Interviewer: The target is the addiction module toxin RelE from Rodentibacter, possibly just one domain of it: MSWRQSLAWNIKFLPSAVKEFKKLDKTTSARIFSYLREVAKLDDPTMRGKGLTGNLAGYWRYRIGDYRVITQLQNGEMIITVIKINHRSKVYEKV

The starting nanobody, numbered sequentially along its chain, is: QVQLVESGGGLVQAGGSLRLSCAASGFTLSGNFVWWYRQAPGKEREWVAAILVEVDITWYADSVKGRFTISRDNAKNTVYLQMNSLKPEDTAVYYCNVKRITPSGRDYDYWGQGTQVTVSA

Predicted starting complex, target first:
Amino acid sequence: MSWRQSLAWNIKFLPSAVKEFKKLDKTTSARIFSYLREVAKLDDPTMRGKGLTGNLAGYWRYRIGDYRVITQLQNGEMIITVIKINHRSKVYEKV
Amino acid sequence: QVQLVESGGGLVQAGGSLRLSCAASGFTLSGNFVWWYRQAPGKEREWVAAILVEVDITWYADSVKGRFTISRDNAKNTVYLQMNSLKPEDTAVYYCNVKRITPSGRDYDYWGQGTQVTVSA
């Protein structure tokens, strides 16, 4: 009887997401990563956040404060890949 | 008992290199941010570099970017600061710091005792 699993999913960042992540102040980046670590401990990371539709069907979005973090979940490998980090204040994108 | 120990400081000529170590005991560095700060005599402590150990994402202050490299060795539970092209203005006591940040806030704020780096002209 050995149901001792490495239950944590592994978190990875795409290179472009690393660039976005590094632009955040350190407190914000710590909060985002802390949230993702809690998601990574869930048996099913989709217990949090929301699934995306359309072109992004299959991706999963998490909200941490004013930020939205788009991820790809690989169940077979237990990997959460951060694809993109958006700030909600992009409402002025018409510039 | 939680402990952070810096080592690798010393006296070096300008243009030289040093590698600092921050070794942790009593907890694992994986899953944490590790921060390097420095404080020169008569000046405020300033941030130098940081690493998010689990995913090896690194940050640098503008004053050290391109000269300093932060890295990790998870097997040794240690973070390194490789300092190249050292300048007299890099002279300071260097501290490593671990802030364990959880969704509910912070958990721990650990500091080492520091290691002296002196860069002579």

Designer: All structures and binding effects here are computed, and none is measured.

Interviewer: Which binds more strongly, the starting nanobody or p.Lys99Asn/p.Ile101Val?

Designer: The starting design, by prediction, so it remains the parent sequence. In CDR3, Lys99 has no stable contact, while Ile101 rests on target Ala30 and hydrogen-bonds to Ser34 through the backbone. The variant cannot be placed reliably, leaving the cause unclear.

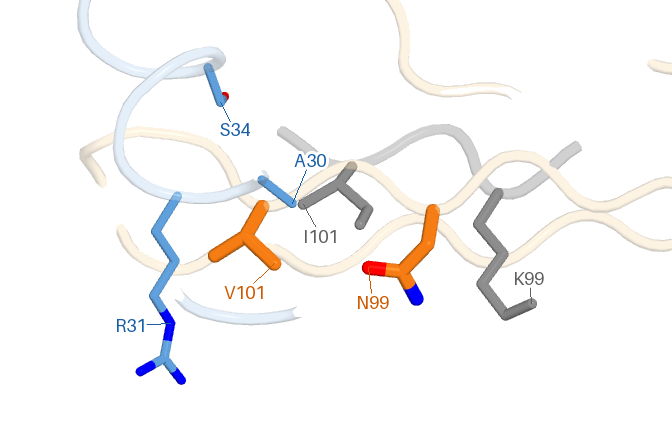
The p.Lys99Asn/p.Ile101Val edits near target Ala30, Arg31 and Ser34, with old side chains gray, new ones orange and target residues blue. Here and below, any dashes link polar atoms that lie close in one sampled model; some don't hold up in repeat predictions, and the text doesn't count them.

Interviewer: Does p.Trp59Glu/p.Pro103Lys strengthen or weaken the complex?

Designer: It is predicted to weaken it greatly, with no dependable pose. Trp59 in CDR2 lies against target Phe21, Lys22 and Lys26, and Pro103 in CDR3 against Ser34 and Glu38. The new charges look complementary, but probably cannot replace the rings' packing.

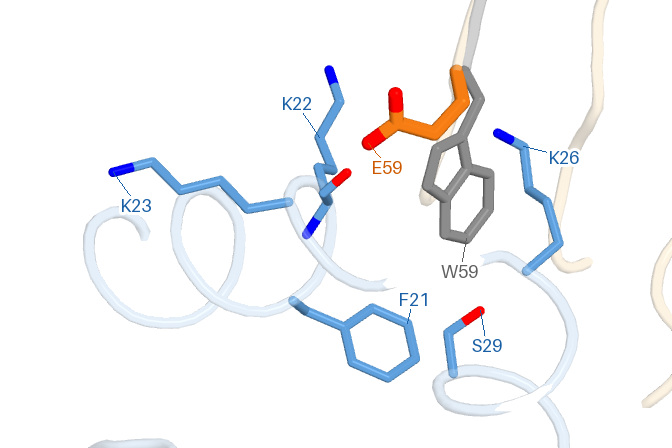
The p.Trp59Glu edit, overlaid on the parent pose, near target Phe21, Lys22 and Lys26.

Interviewer: Tighter or looser binding after p.Phe33Ile/p.Ile101Val?

Designer: Tighter, in the prediction, and this becomes the parent sequence. In CDR1, the binder's Phe33 touches target Ser29 and Ala30, whereas Ile33 reaches Phe21 and Ser29. Val101 keeps the old contacts and adds target Arg31.

Smaller hydrophobic side chains may let the binder settle differently. Its Leu52 gains target Phe13, Asn97 hydrogen-bonds to Lys26, and Lys99 meets Thr27. Meanwhile, binder Trp47, Val55 and Ile57 lose target Lys26, Phe33 and Phe21, respectively. Val101 also features in the first round, so its effect depends on context or is outweighed by its partner's.

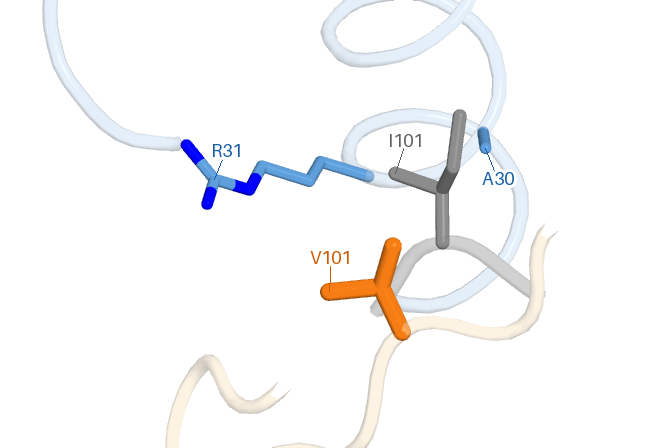
The p.Ile101Val edit near target Ala30 and Arg31, with the old binder overlaid on the new pose.

Interviewer: How does p.Ile33Leu/p.Leu52Arg rank against the new parent sequence?

Designer: The parent is predicted to bind far more strongly, and stays. Leu52 in CDR2 sits among target Phe13, Phe21 and Phe33, a setting that probably resists arginine's charge. Leu33 also reshapes the side chain facing target Phe21 and Ser29. No trustworthy pose emerges to separate the effects.

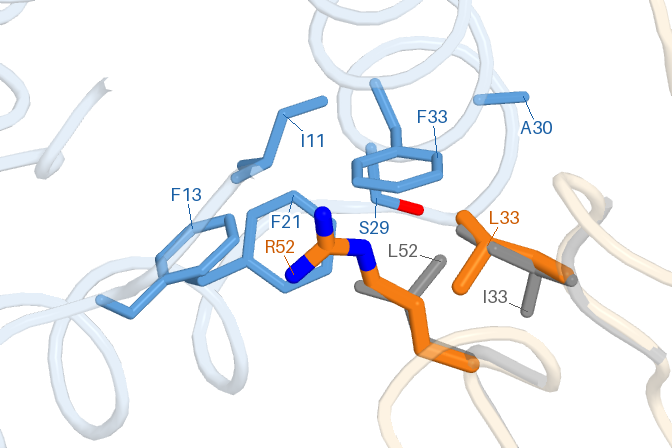
The p.Ile33Leu/p.Leu52Arg edits, overlaid on the parent pose, near target Phe13, Phe21, Ser29 and Phe33.

Interviewer: What does p.Glu54Leu/p.Trp59Glu do to the complex?

Designer: It weakens it sharply in the model, and the pose becomes uncertain. Glu54 in CDR2 touches target Phe33 and forms a salt bridge with Arg37, which leucine cannot do. Glu59 again removes the large ring, here lying against target Lys22. Either loss could matter.

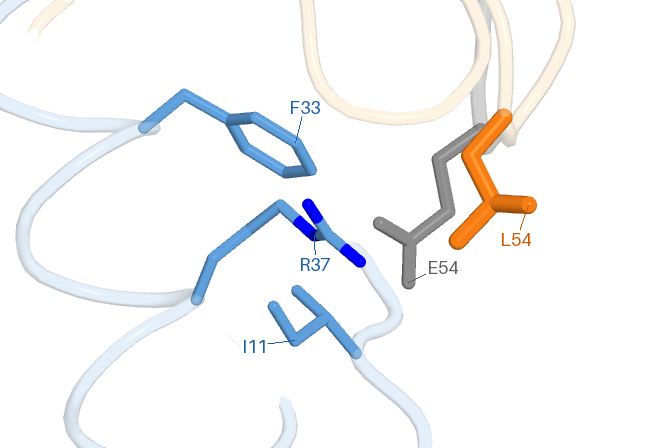
The p.Glu54Leu edit, overlaid on the parent pose, near target Ile11, Phe33 and Arg37.

Interviewer: Is binding tighter or looser with p.Lys99Asn/p.Asp107Ala?

Designer: Predicted tighter, so both edits carry forward. Lys99 lies along target Lys26, Thr27 and Ala30, and Asn99 keeps Lys26 and Ala30. Also in CDR3, Ala107 only grazes target Arg31, giving up Asp107's salt bridge, but binder Gly105 gains a backbone hydrogen bond to that arginine.

Removing a positive charge beside target Lys26 may help. Still, Asn99 also belongs to the first round's weaker variant, so it cannot take the credit alone.

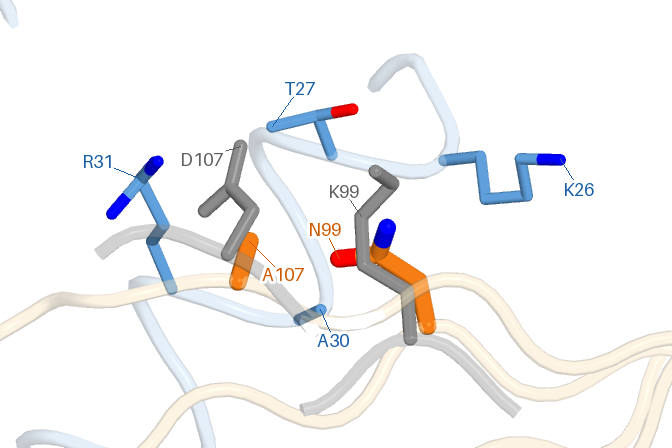
The p.Lys99Asn/p.Asp107Ala edits near target Lys26, Thr27, Ala30 and Arg31.

Interviewer: Which is stronger, the parent sequence or p.Gly31Ser/p.Ile57Leu?

Designer: The parent, by a wide predicted margin. Gly31 in CDR1 just brushes target Phe33 and Arg37, while Ile57 in CDR2 nestles against Phe13 and Val18. Serine adds bulk and leucine moves a branch, so fit may suffer, but with no reliable pose the contacts cannot explain so large a drop.

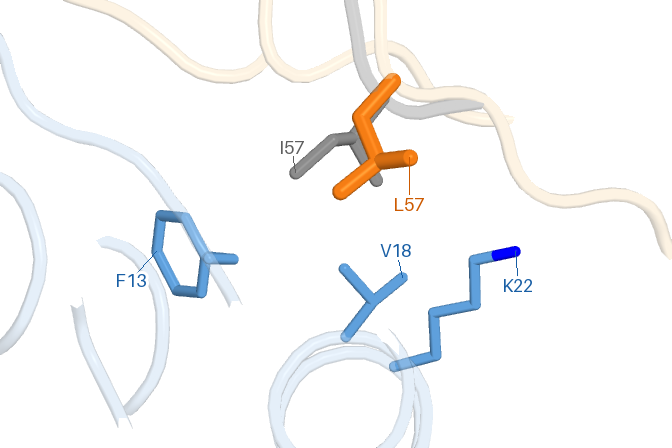
The p.Ile57Leu edit, overlaid on the parent pose, near target Phe13, Val18 and Lys22.

Interviewer: Does p.Ile33Tyr/p.Asn97Trp strengthen or weaken it?

Designer: It is expected to weaken it severely, and no convincing arrangement is found. Ile33 fits against target Phe21 and Ser29, and Asn97 in CDR3 hydrogen-bonds to Lys26. Large aromatic rings may crowd these sites, and tryptophan lacks asparagine's oxygen for accepting that bond.

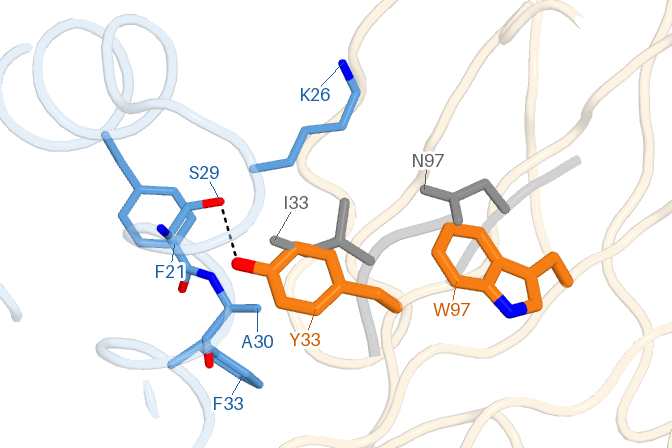
The p.Ile33Tyr/p.Asn97Trp edits near target Phe21, Lys26 and Ser29.

Interviewer: Tighter or looser after p.Gly31Trp/p.Trp35Glu?

Designer: Much looser, as modelled, with the placement unresolved. Tryptophan may not fit where Gly31 skims target Phe33 and Arg37. Trp35 in CDR1 supports target Lys26, and glutamate trades that broad surface for a charge that may not reach the lysine's tip.

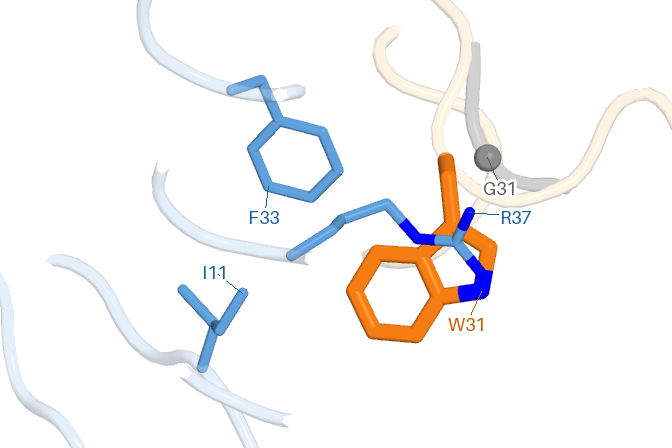
The p.Gly31Trp edit, overlaid on the parent pose, near target Ile11, Phe33 and Arg37.

Interviewer: Where does p.Thr58Trp/p.Asp109Tyr rank?

Designer: Far below the parent sequence in predicted binding, and without a credible pose. Asp109 in CDR3 forms a salt bridge with target Lys26, which tyrosine cannot preserve. Thr58 in CDR2 hydrogen-bonds to target Lys22 through the backbone, so tryptophan's effect there would probably be indirect.

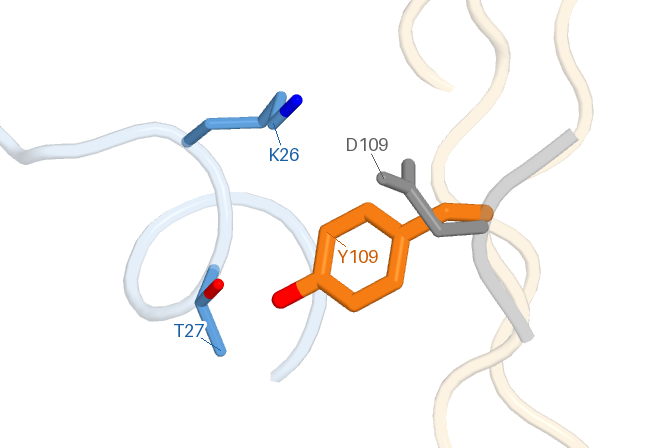
The p.Asp109Tyr edit, overlaid on the parent pose, near target Lys26 and Thr27.

Interviewer: Is the complex strengthened or weakened by p.Thr102Gln/p.Asp109Gln?

Designer: Greatly weakened, the prediction says, and again the binder cannot be positioned with confidence. Thr102 in CDR3 only skirts target Ser34. Gln109 is polar but neutral, so losing the charge pairing with target Lys26 is the likelier cause.

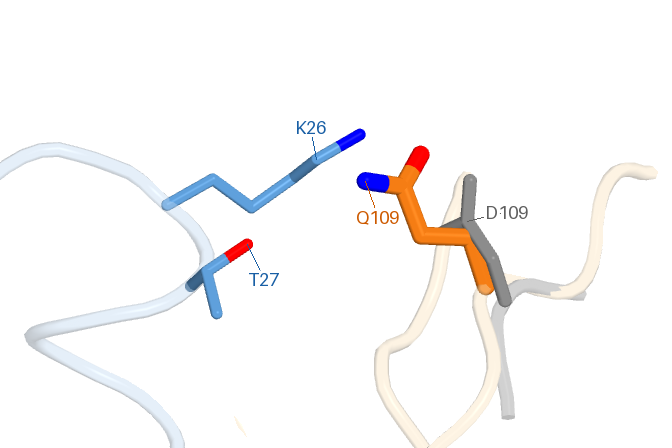
The p.Asp109Gln edit, overlaid on the parent pose, near target Lys26 and Thr27.

Interviewer: Does p.Glu54Lys/p.Asn97Gln make binding tighter or looser?

Designer: Far looser, by computation, with no settled pose. Lys54 puts a positive charge where glutamate pairs with target Arg37, probably turning attraction into repulsion. Gln97 lengthens the side chain that hydrogen-bonds to target Lys26 and may misplace its amide.

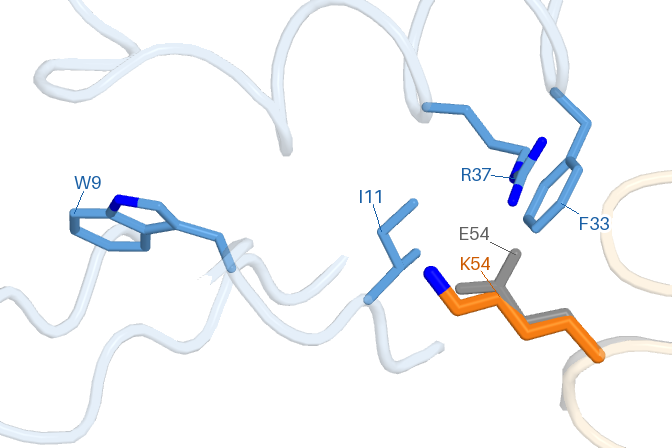
The p.Glu54Lys edit, overlaid on the parent pose, near target Trp9, Ile11, Phe33 and Arg37.

Interviewer: Which binds better, p.Leu52Gly/p.Val55Thr or the parent sequence?

Designer: The parent is predicted to be much stronger. Glycine removes the side chain filling the space among target Phe13, Phe21 and Phe33, and threonine puts a hydroxyl where CDR2's Val55 meets Phe13. Both plausibly erode hydrophobic packing, though the variant's pose is too uncertain to show it.

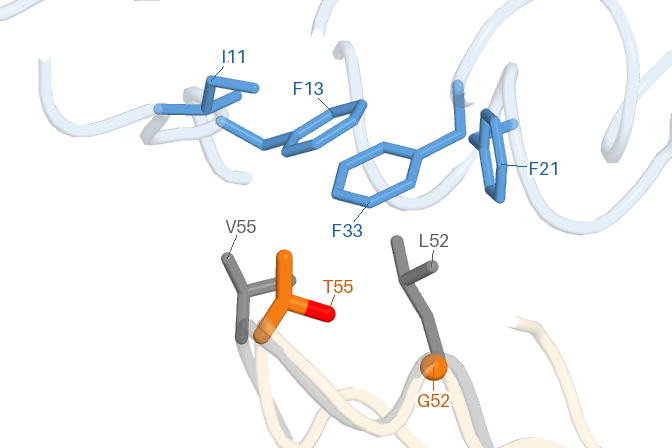
The p.Leu52Gly/p.Val55Thr edits, overlaid on the parent pose, near target Ile11, Phe13, Phe21 and Phe33.

Interviewer: Does p.Asn97Asp/p.Asn99Leu strengthen or weaken the complex?

Designer: It strengthens it in the model, giving a new parent sequence. Asp97 turns the hydrogen bond with target Lys26 into a salt bridge, alongside that of binder Asp109. Leu99 keeps target Lys26 and Ala30 and adds Thr27, while binder Trp59 regains Phe21.

Lysine has a charged tip on a hydrocarbon stem, so an acid and a leucine plausibly suit its different parts. Their separate contributions are unknown.

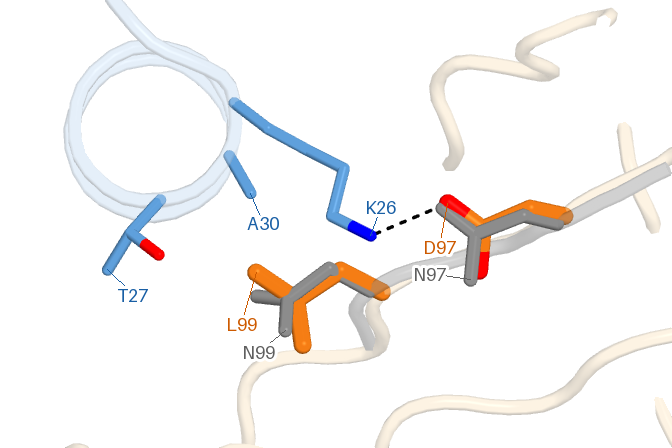
The p.Asn97Asp/p.Asn99Leu edits near target Lys26, Thr27 and Ala30.

Interviewer: Tighter or looser with p.Leu52Lys/p.Asp109Glu?

Designer: Predicted much looser, with no dependable placement, so the parent stands. Lys52 brings a charge among target Phe13, Phe21 and Phe33, where burying it is probably costly. Glu109 keeps the acid that pairs with target Lys26, but its extra length could disturb the geometry.

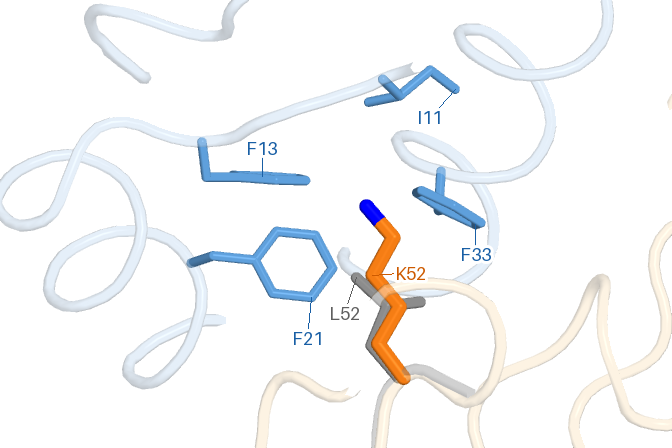
The p.Leu52Lys edit, overlaid on the parent pose, near target Ile11, Phe13, Phe21 and Phe33.

Interviewer: How does p.Ile33Lys/p.Asp97Gly compare with the parent sequence?

Designer: The parent appears far stronger in the prediction, and the variant's pose is doubtful. Lys33 replaces a hydrophobic contact at target Phe21 and Ser29 with a charged side chain, while Gly97 removes an acid paired with Lys26. Both changes add net positive charge near that lysine, which probably hurts.

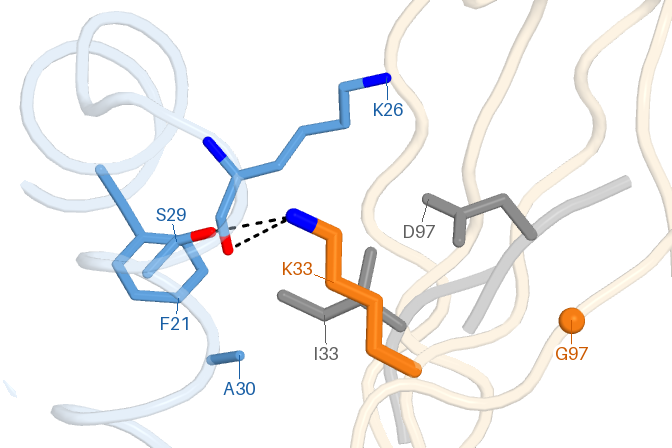
The p.Ile33Lys/p.Asp97Gly edits near target Phe21, Lys26, Ser29 and Ala30.

Interviewer: What happens to the complex with p.Leu52Phe/p.Asp97Asn?

Designer: It is predicted to weaken greatly. Phe52 touches target Phe13, Phe21 and Phe33 just as leucine does, but binder Val55 loses Phe13, perhaps displaced by the ring. Asn97 lies against target Lys26 with a hydrogen bond in place of the salt bridge. These modest changes only partly explain the drop.

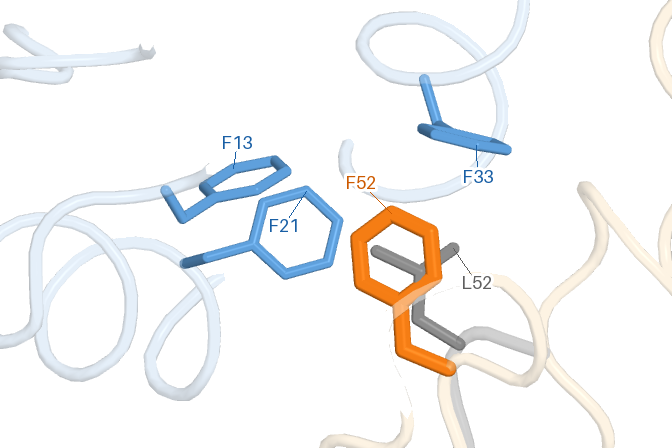
The p.Leu52Phe edit near target Phe13, Phe21 and Phe33.

Interviewer: Is binding tighter or looser after p.Leu52Ile/p.Leu99Asp?

Designer: Far looser, as computed, so neither edit is kept. Ile52 holds target Phe21 and Phe33 but misses Phe13, as now does binder Val55. Asp99 still touches target Lys26 and hydrogen-bonds to Thr27, but loses Ala30 and forms no salt bridge. Binder Val101 also loses its packing against Ser34, and Gly105 its bond to Arg31. The fit seems to loosen in both loops.

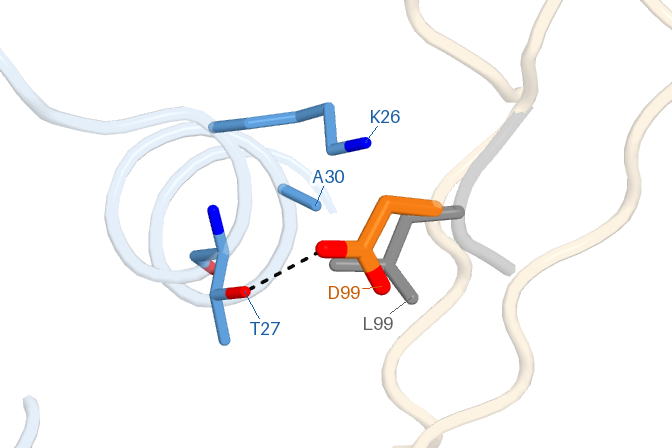
The p.Leu99Asp edit near target Lys26, Thr27 and Ala30.

Interviewer: Which design is best overall?

Designer: The one carrying p.Phe33Ile/p.Asn97Asp/p.Lys99Leu/p.Ile101Val/p.Asp107Ala. It is predicted to bind far better than the start, with a confidently modelled interface. Its sequence is: QVQLVESGGGLVQAGGSLRLSCAASGFTLSGNIVWWYRQAPGKEREWVAAILVEVDITWYADSVKGRFTISRDNAKNTVYLQMNSLKPEDTAVYYCDVLRVTPSGRAYDYWGQGTQVTVSA

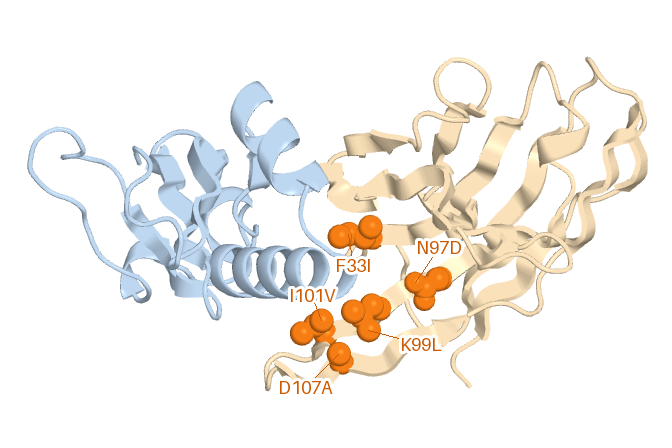
The final complex, with the target pale blue, the binder pale orange and side chains that differ from the start as orange spheres.

Interviewer: What does this target want from a binder?

Designer: The predictions favor hydrophobic side chains of the right shape over target Phe13, on a strand, and the helical Val18, Phe21 and Phe33. Binder Leu52 is central, surrounded by Ile33, Val55, Ile57 and Trp59. Every variant replacing Leu52 fares much worse, even with isoleucine or phenylalanine.

They also favor well-placed acids: binder Glu54 for target Arg37, and Asp97 and Asp109 for Lys26, whose side chain is flanked by binder Trp35 and Leu99. Compact nonpolar residues in CDR3, Leu99, Val101 and Pro103, follow the helical surface from target Thr27 to Glu38. Backbone hydrogen bonds link binder Thr58, Val101 and Gly105 to target Lys22, Ser34 and Arg31, respectively. Not every acid is needed, since the binder's Asp107 is dispensable.

The predictions disfavor charge or cavities among the target's phenylalanines, removing the acids that face Lys26 and Arg37, swapping the binder's Trp35 or Trp59 for glutamate, and bulky rings at binder positions 31, 33 and 97. Because every round pairs two edits, each single-position preference remains an inference.